# Side-chain substitutions in a minibinder against Centrin-3

The starting design was an 88-residue helical minibinder against Centrin-3, a calcium-binding protein of the EF-hand family. All structures and binding outcomes described here were computed, and none was measured.

Target sequence: MSLALRSDLVVDKTKRKKRRELTEEQKQEIKDAFELFDTDKDEAIDYHELKVAMRALGFDVKKADVLKILKDYDREATGKITFEDFNEVVTDWILERDPHEEILKAFKLFDDDDSGKISLRNLRRVARELGENMSDEELRAMIEEFDKDDGDGEINQEEFIAIMTGDI

Starting binder sequence: DAERARLRFIFAAYRMYEEYARALAELYREREEEDGDDDDAEDAVEELEAIAEFFSNRARRSLRRALRENPDDEDLRRLARRYLRRLR

This is the structural model for those sequences.
């Protein structure tokens, strides 16, 4: 363990990266979620409202997760969490999540036959379910904009991630 | 352009989340009718409808942003007219 004593130097070299700051859109999203579920308009939400608000923000929270958050932040045992504390905990959850996880969840909404790709047929189904009257030409153009790997007329997961992150 | 296509995929994703939540709420509503006063099903309906409303607002906001950033995009204007008309 004497090598661990040089860990002062190793700790300085840790891969700990600075945390990115939330975008203004993300900050507004948190505010919107809290305000939508703060039905009493008292700037505090209870267990049920907290559960729904976090699920709306895309977190698959379980009962235990929500109860732990309340236990950690509801020091006065009011049964509620304030916006300030909600904002802090949700910010931590957003910064800790894998941004690709949400994108892949969205991918599954399009790829309903689990082919691993978004096809013209998948887009046609999505347009129909959303009540959008998009021509096949318009739908094909959306695919062709991003189908750069093999030109098979479909969007794979890697291409979809690039679309949703803007890394194109 | 790729940015416009990206915004259209984002809008579609929010709309799919909204429609999925509404469809699931309807399934729970049908379960409630079969079981009478099923408090769990009633709570699930309320939750899912609130979630759907949140995503509807997100879809509307993303569409307005897309139009603001792409004012000459006729396809986006056509989409906006259809979506907003339905929500009258």
């Amino acid at each position: 363990m004497s090598l661990a004593l040089r860990s002062d130097l190793v700790v300085d070299k840790t891969k700990r990266k600075k945390r990115r700051e939330l975008t203004e859109e993300q900050k507004q999203e948190i505010k919107d979620a809290f305000e939508l579920f703060d039905t009493d308009k008292d700037e505090a939400i209870d267990y049920h409202e907290l559960k729904v608000a976090m699920r709306a923000l895309g977190f698959d929270v379980k009962k235990a997760d929500v109860l732990k958050i309340l236990k950690d932040y509801d020091r006065e045992a009011t049964g509620k969490i304030t916006f300030e504390d909600f904002n802090e905990v949700v910010t931590d959850w957003i910064l800790e999540r894998d941004p690709h996880e949400e994108i892949l969840k969205a991918f599954k909404l399009f790829d309903d036959d689990d082919s691993g790709k978004i096809s013209l047929r998948n887009l046609r189904r999505v347009a129909r379910e959303l009540g959008e009257n998009m021509s096949d030409e318009e739908l094909r153009a959306m695919i062709e904009e991003f189908d750069k790997d093999d030109g098979d007329g479909e969007i794979n997961q890697e291409e979809f991630i690039a679309i949703m992150t803007g890394d194109i | 352009d790729a940015e416009r296509a990206r915004l259209r995929f984002i809008f579609a994703a929010y709309r799919m989340y909204e429609e999925y939540a509404r469809a699931l709420a309807e399934l729970y509503r049908e379960r409630e009718e079969e079981d009478g006063d099923d408090d769990d099903a009633e709570d699930a309906v309320e939750e899912l409808e609130a979630i759907a409303e949140f995503f509807s607002n997100r879809a509307r906001r993303s569409l307005r942003r897309a139009l603001r950033e792409n004012p000459d995009d006729e396809d986006l204007r056509r989409l906006a007219r259809r979506y907003l008309r339905r929500l009258r």

The binder's first helix lay along the target's C-terminal half, with Phe9 among target residues Phe110, Leu123, Met142, Phe146, Ile155, Phe160 and Ile163. Its second helix met the N-terminal half, where binder Phe54 rested on target Ala33, Leu36 and Ala56. Its third helix formed salt bridges to target Glu132 through Arg82 and Arg86. Each candidate was compared with the parent sequence, meaning the best design up to that point.

Candidate 1. M16V+E47Q was predicted to bind more weakly. In the parent, Met16 on the first helix had touched target Leu109, Val126 and Leu130, and Glu47 on the second had touched target Val52. The candidate could not be placed reliably, so its contacts were unknown. Valine's shorter reach and poorer fit to a helix may have contributed, but the substitutions could not be separated.

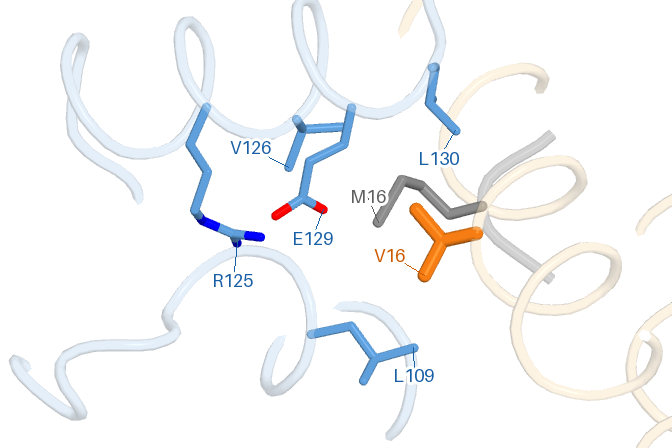
M16V near target Leu109, Val126 and Leu130, with the old side chain gray, the new one orange and target residues blue. Here and below, any dashes link polar atoms that lie close in one sampled model; the description keeps to bonds found in a majority of the models.

Candidate 2. A5D+Y17W scored far below the parent sequence. These first-helix positions had met target Glu145 and Phe146 (Ala5) and target Leu109 (Tyr17). Again no dependable pose emerged. Aspartate might have repelled Glu145, or tryptophan might have been too bulky for its site.

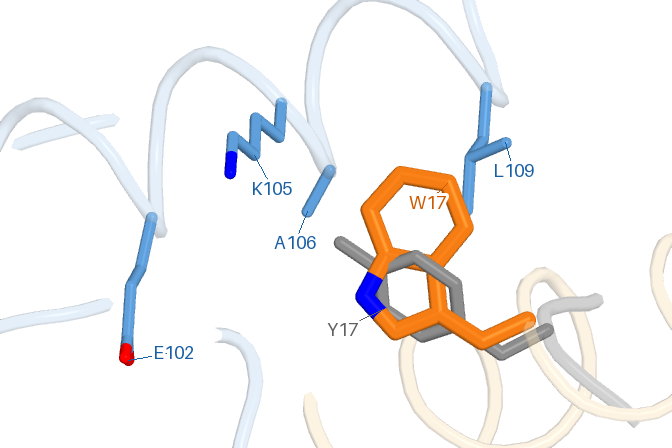
Y17W, laid onto the earlier pose, near target Glu102, Lys105, Ala106 and Leu109.

Candidate 3. With A2R, predicted affinity increased. Arg2, at the start of the first helix, kept alanine's backbone hydrogen bond to target Glu145 and its contact with Phe146, and added a hydrogen bond to the Glu145 backbone. The pose shifted, and binder Arg6 gained a hydrogen bond to the backbone of target Ile168. A long hydrogen-bond donor apparently suited this acidic edge. A2R was carried forward.

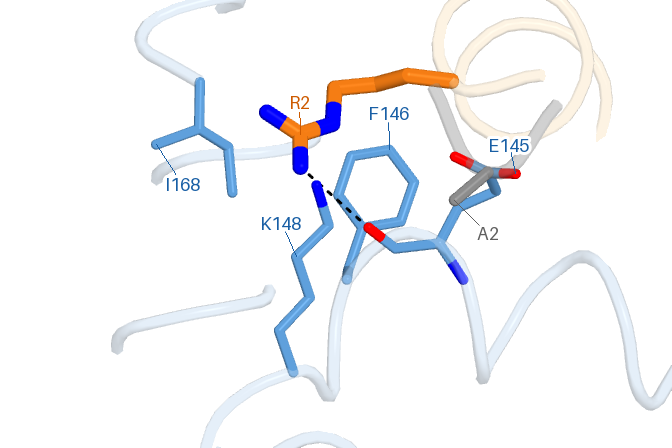
A2R near target Glu145, Phe146 and Ile168, with the old binder laid onto the new pose.

Candidate 4. R15P+F55W was far inferior by the score. Binder Arg15 had formed a hydrogen bond to the target's Leu130 backbone and a salt bridge with Glu132, while binder Phe55 had rested on target Glu102, Ile103, Ala106 and Met164. The variant's placement was uncertain. Proline cannot make arginine's bonds and probably disrupted the first helix, though tryptophan may also have crowded the second.

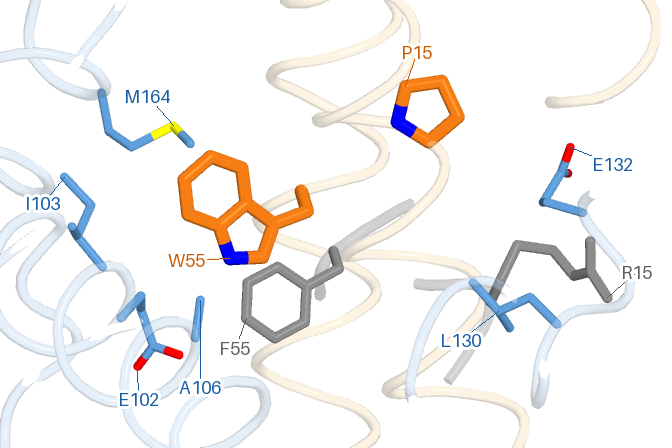
R15P+F55W near target Glu102, Ile103, Ala106, Leu130, Glu132 and Met164.

Candidate 5. A12L+Y20W was predicted to bind more tightly. On the first helix, Ala12 had reached only target Phe110, whereas leucine also reached Val126 and Met134 in a shifted pose. Trp20 held no consistent contact, giving up tyrosine's contacts with target Leu3 and Leu109. Better filling of the hydrophobic space at position 12 was the likelier benefit, although neither substitution was tested alone. Both joined the parent sequence.

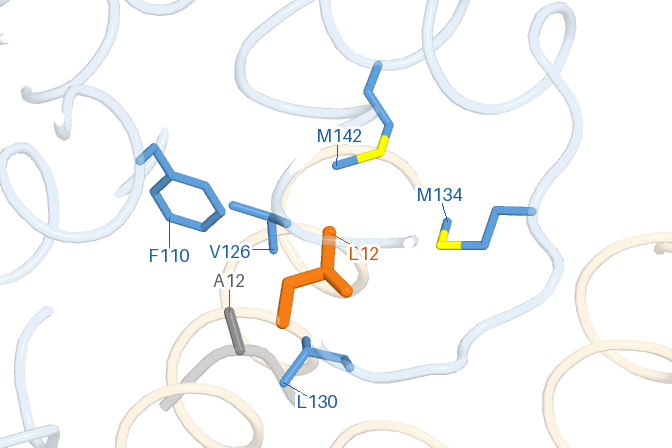
A12L near target Phe110, Val126 and Met134, with the old binder laid onto the new pose.

Candidate 6. F9W+F11Y scored above the parent sequence. Binder Trp9 kept phenylalanine's pocket contacts, added target Ile118 and Phe146, and formed a hydrogen bond to the Met142 backbone. Binder Tyr11 still lay against target Glu132 and now hydrogen-bonded to it. Each substitution offered a hydrogen-bond donor while preserving aromatic packing, so either could have helped. Both were retained.

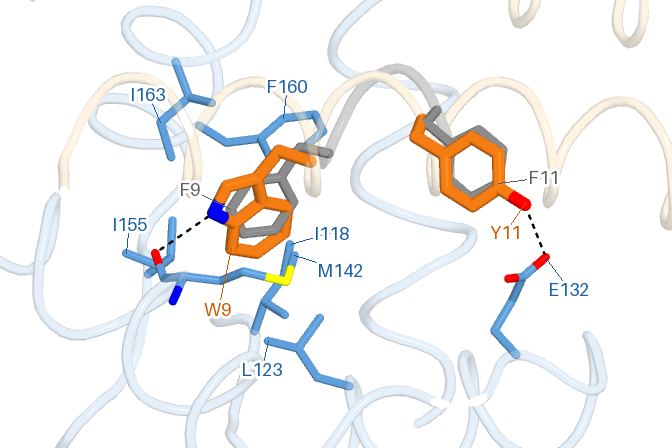
F9W+F11Y near target Ile118, Leu123, Glu132, Met142, Ile155, Phe160 and Ile163.

Candidate 7. M16E+R58M lowered predicted affinity sharply. As the pose shifted, binder Glu16 gained a salt bridge with target Arg125, but lost Leu130 and sat near the like charge of Glu129. On the second helix, Met58 still touched target Glu29 but could not keep arginine's salt bridge with Asp32. The pair seemed to put charge on a hydrophobic patch while removing it from a useful place.

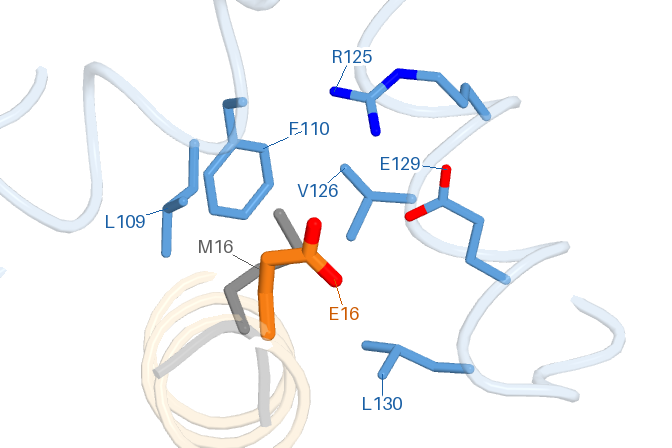
M16E near target Leu109, Arg125, Val126, Glu129 and Leu130.

Candidate 8. F54W+R58M was predicted to be harmful. Binder Phe54 had lain against target Asp32, Ala33, Leu36 and Ala56, with Arg58 bridging to Asp32. Neither replacement kept a stable contact, and binder Glu53 and Arg61 lost target Leu36 and Gln28, respectively. This stretch of the second helix appeared to loosen, whether through added bulk, lost charge or both.

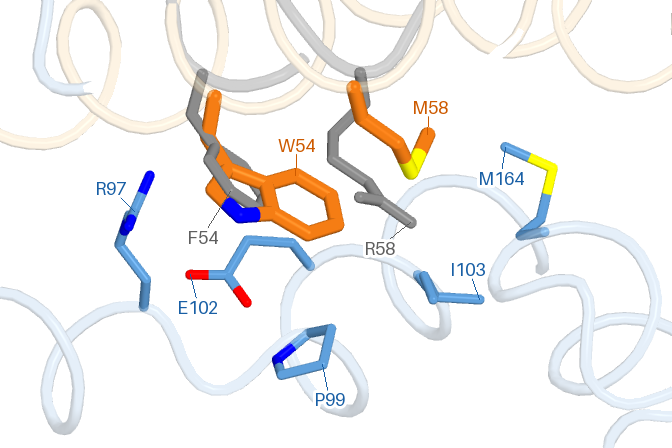
F54W+R58M with target Arg97, Pro99, Glu102, Ile103 and Met164, the old binder laid onto the new pose.

Candidate 9. A5K+R82M was inferior by the score. Binder Lys5 formed a salt bridge with target Glu145 but lost alanine's contact with Phe146, and the pose moved. On the third helix, Met82 gave up arginine's salt bridge with target Glu138 and its hydrogen bond to the Asn133 backbone. The new charge pair apparently did not repay those losses.

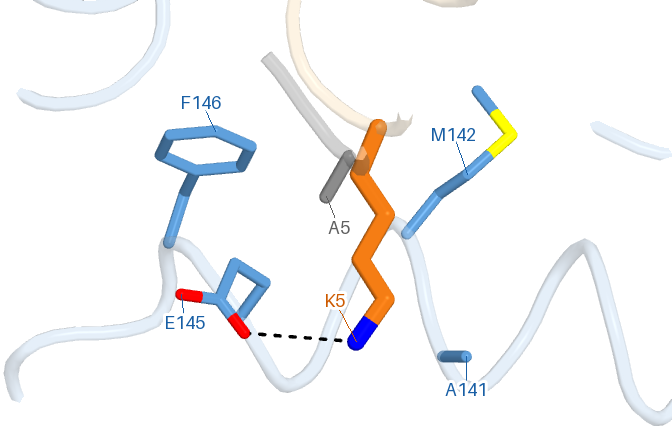
A5K near target Ala141, Met142, Glu145 and Phe146.

Candidate 10. For D1E+I10M, predicted affinity decreased. At the binder's N-terminus, either acid only grazed target Glu145, and Met10 touched target Met164 as isoleucine had. Elsewhere, binder Arg6 lost target Phe146 and binder Glu47 lost its salt bridge with target Lys51. Contacts at the substituted positions did not explain the result.

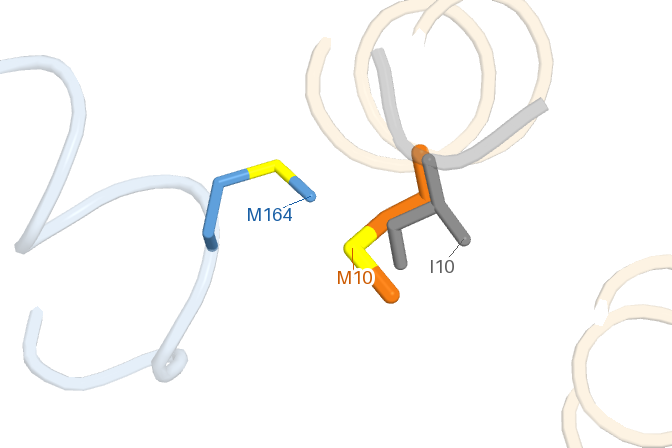
I10M beside target Met164.

Candidate 11. E47Q+F54W was predicted to bind much more weakly. Neutral Gln47 lost glutamate's salt bridges with target Lys51 and Arg55, along with its contact with Val52. In a shifted pose, binder Trp54 left the phenylalanine site for target Arg97, Pro99, Glu102 and Ile103. Tryptophan had now failed twice to occupy that site, suggesting it was too large, though the lost charge could also have mattered.

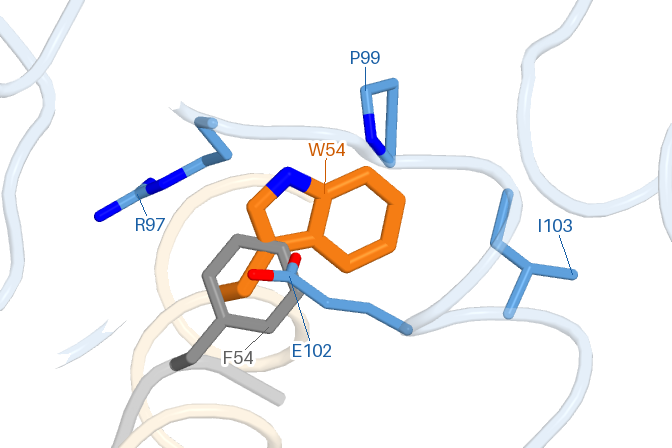
F54W near target Arg97, Pro99, Glu102 and Ile103, with the old binder laid onto the new pose.

Candidate 12. I10A+E47D scored well below the parent sequence. Binder Asp47 preserved both salt bridges and the contact with target Val52, but Ala10 scarcely reached target Met164, and binder Arg6 lost its hydrogen bond to that residue's backbone. Lost packing at position 10 was a plausible cause, although the shorter acid could not be cleared.

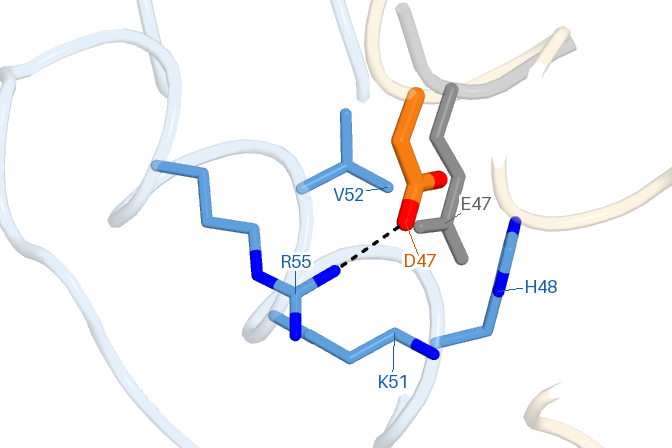
E47D near target Lys51, Val52 and Arg55.

Candidate 13. R8A+L12S brought a large decrease in predicted affinity. Binder Ala8 kept target Met142 but lost arginine's salt bridge with Glu138. Binder Ser12 retained only target Phe110, leaving Val126, Met134 and Met142, and the pose shifted. Small, polar serine probably left this hydrophobic space underfilled, on top of any cost from the missing charge.

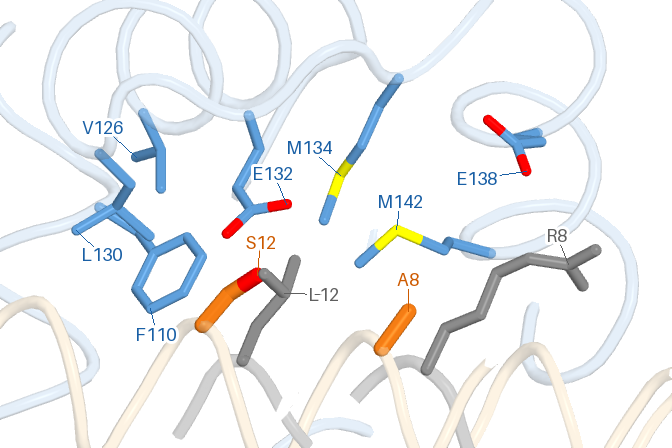
R8A+L12S near target Phe110, Val126, Met134, Glu138 and Met142.

Candidate 14. W9F+L12S was predicted to be very harmful. Restoring binder Phe9 removed the contacts with target Ile118 and Ile155 and the hydrogen bond to the Met142 backbone. Ser12 again touched only target Phe110. Both candidates carrying L12S had fallen far, consistent with a need for nonpolar bulk there, though each had a second substitution.

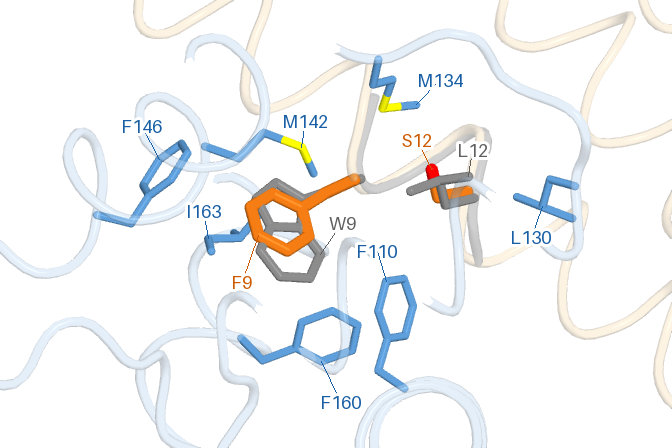
W9F+L12S near target Phe110, Met134, Met142, Phe146, Phe160 and Ile163.

Candidate 15. M16E alone was predicted to bind more weakly. Binder Glu16 again paired with target Arg125, approached Glu129 and lost Leu130. The pose shifted, and binder Tyr17 lost its hydrogen bonds to the backbone of target Glu102 and Ala106. The salt bridge seemed a poor trade for methionine's packing. The steeper fall of candidate 7 suggested that R58M had carried an additional cost.

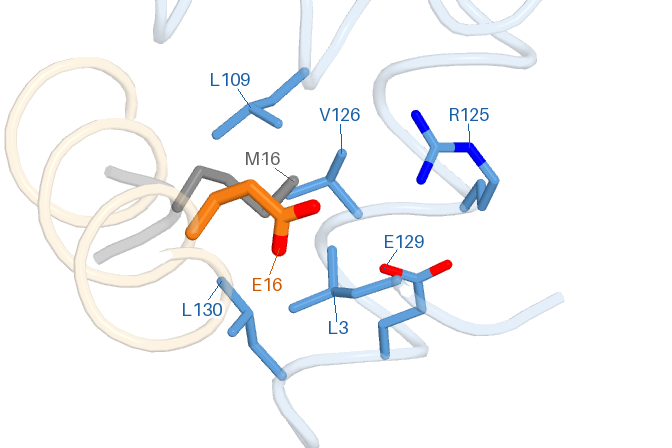
M16E near target Leu109, Arg125, Val126, Glu129 and Leu130, with the old binder laid onto the new pose.

Candidate 6 was the best design overall, carrying A2R+F9W+F11Y+A12L+Y20W. It scored far above the starting design, and its interface was predicted with confidence.

Final binder sequence: DRERARLRWIYLAYRMYEEWARALAELYREREEEDGDDDDAEDAVEELEAIAEFFSNRARRSLRRALRENPDDEDLRRLARRYLRRLR

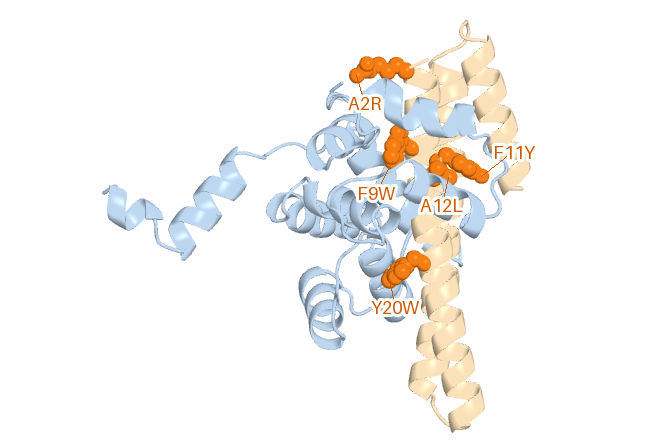
The final complex, with the target pale blue, the binder pale orange and side chains that differ from the start as orange spheres.

The predictions favored a binder whose first helix filled the target's C-terminal hydrophobic surface: tryptophan at position 9 in the main pocket, leucine at 12, isoleucine at 10 against target Met164, and long, nonpolar methionine at 16. On the second helix, they favored phenylalanine at 54 against target Ala33, Leu36 and Ala56.

Around this core, the favored side chains complemented the target's polar groups. Binder Arg2 met the backbone of target Glu145, binder Tyr11 and Arg15 met target Glu132, and binder Arg8 and Arg82 met target Glu138. Binder Arg58 paired with target Asp32, and binder Glu47 with target Lys51 and Arg55.

The predictions argued against shrinking the nonpolar anchors, enlarging position 54, putting proline in the first helix, removing paired charges, or placing an acid at 16 to gain a salt bridge. Most of these preferences rested on paired substitutions, with only A2R and M16E tested alone.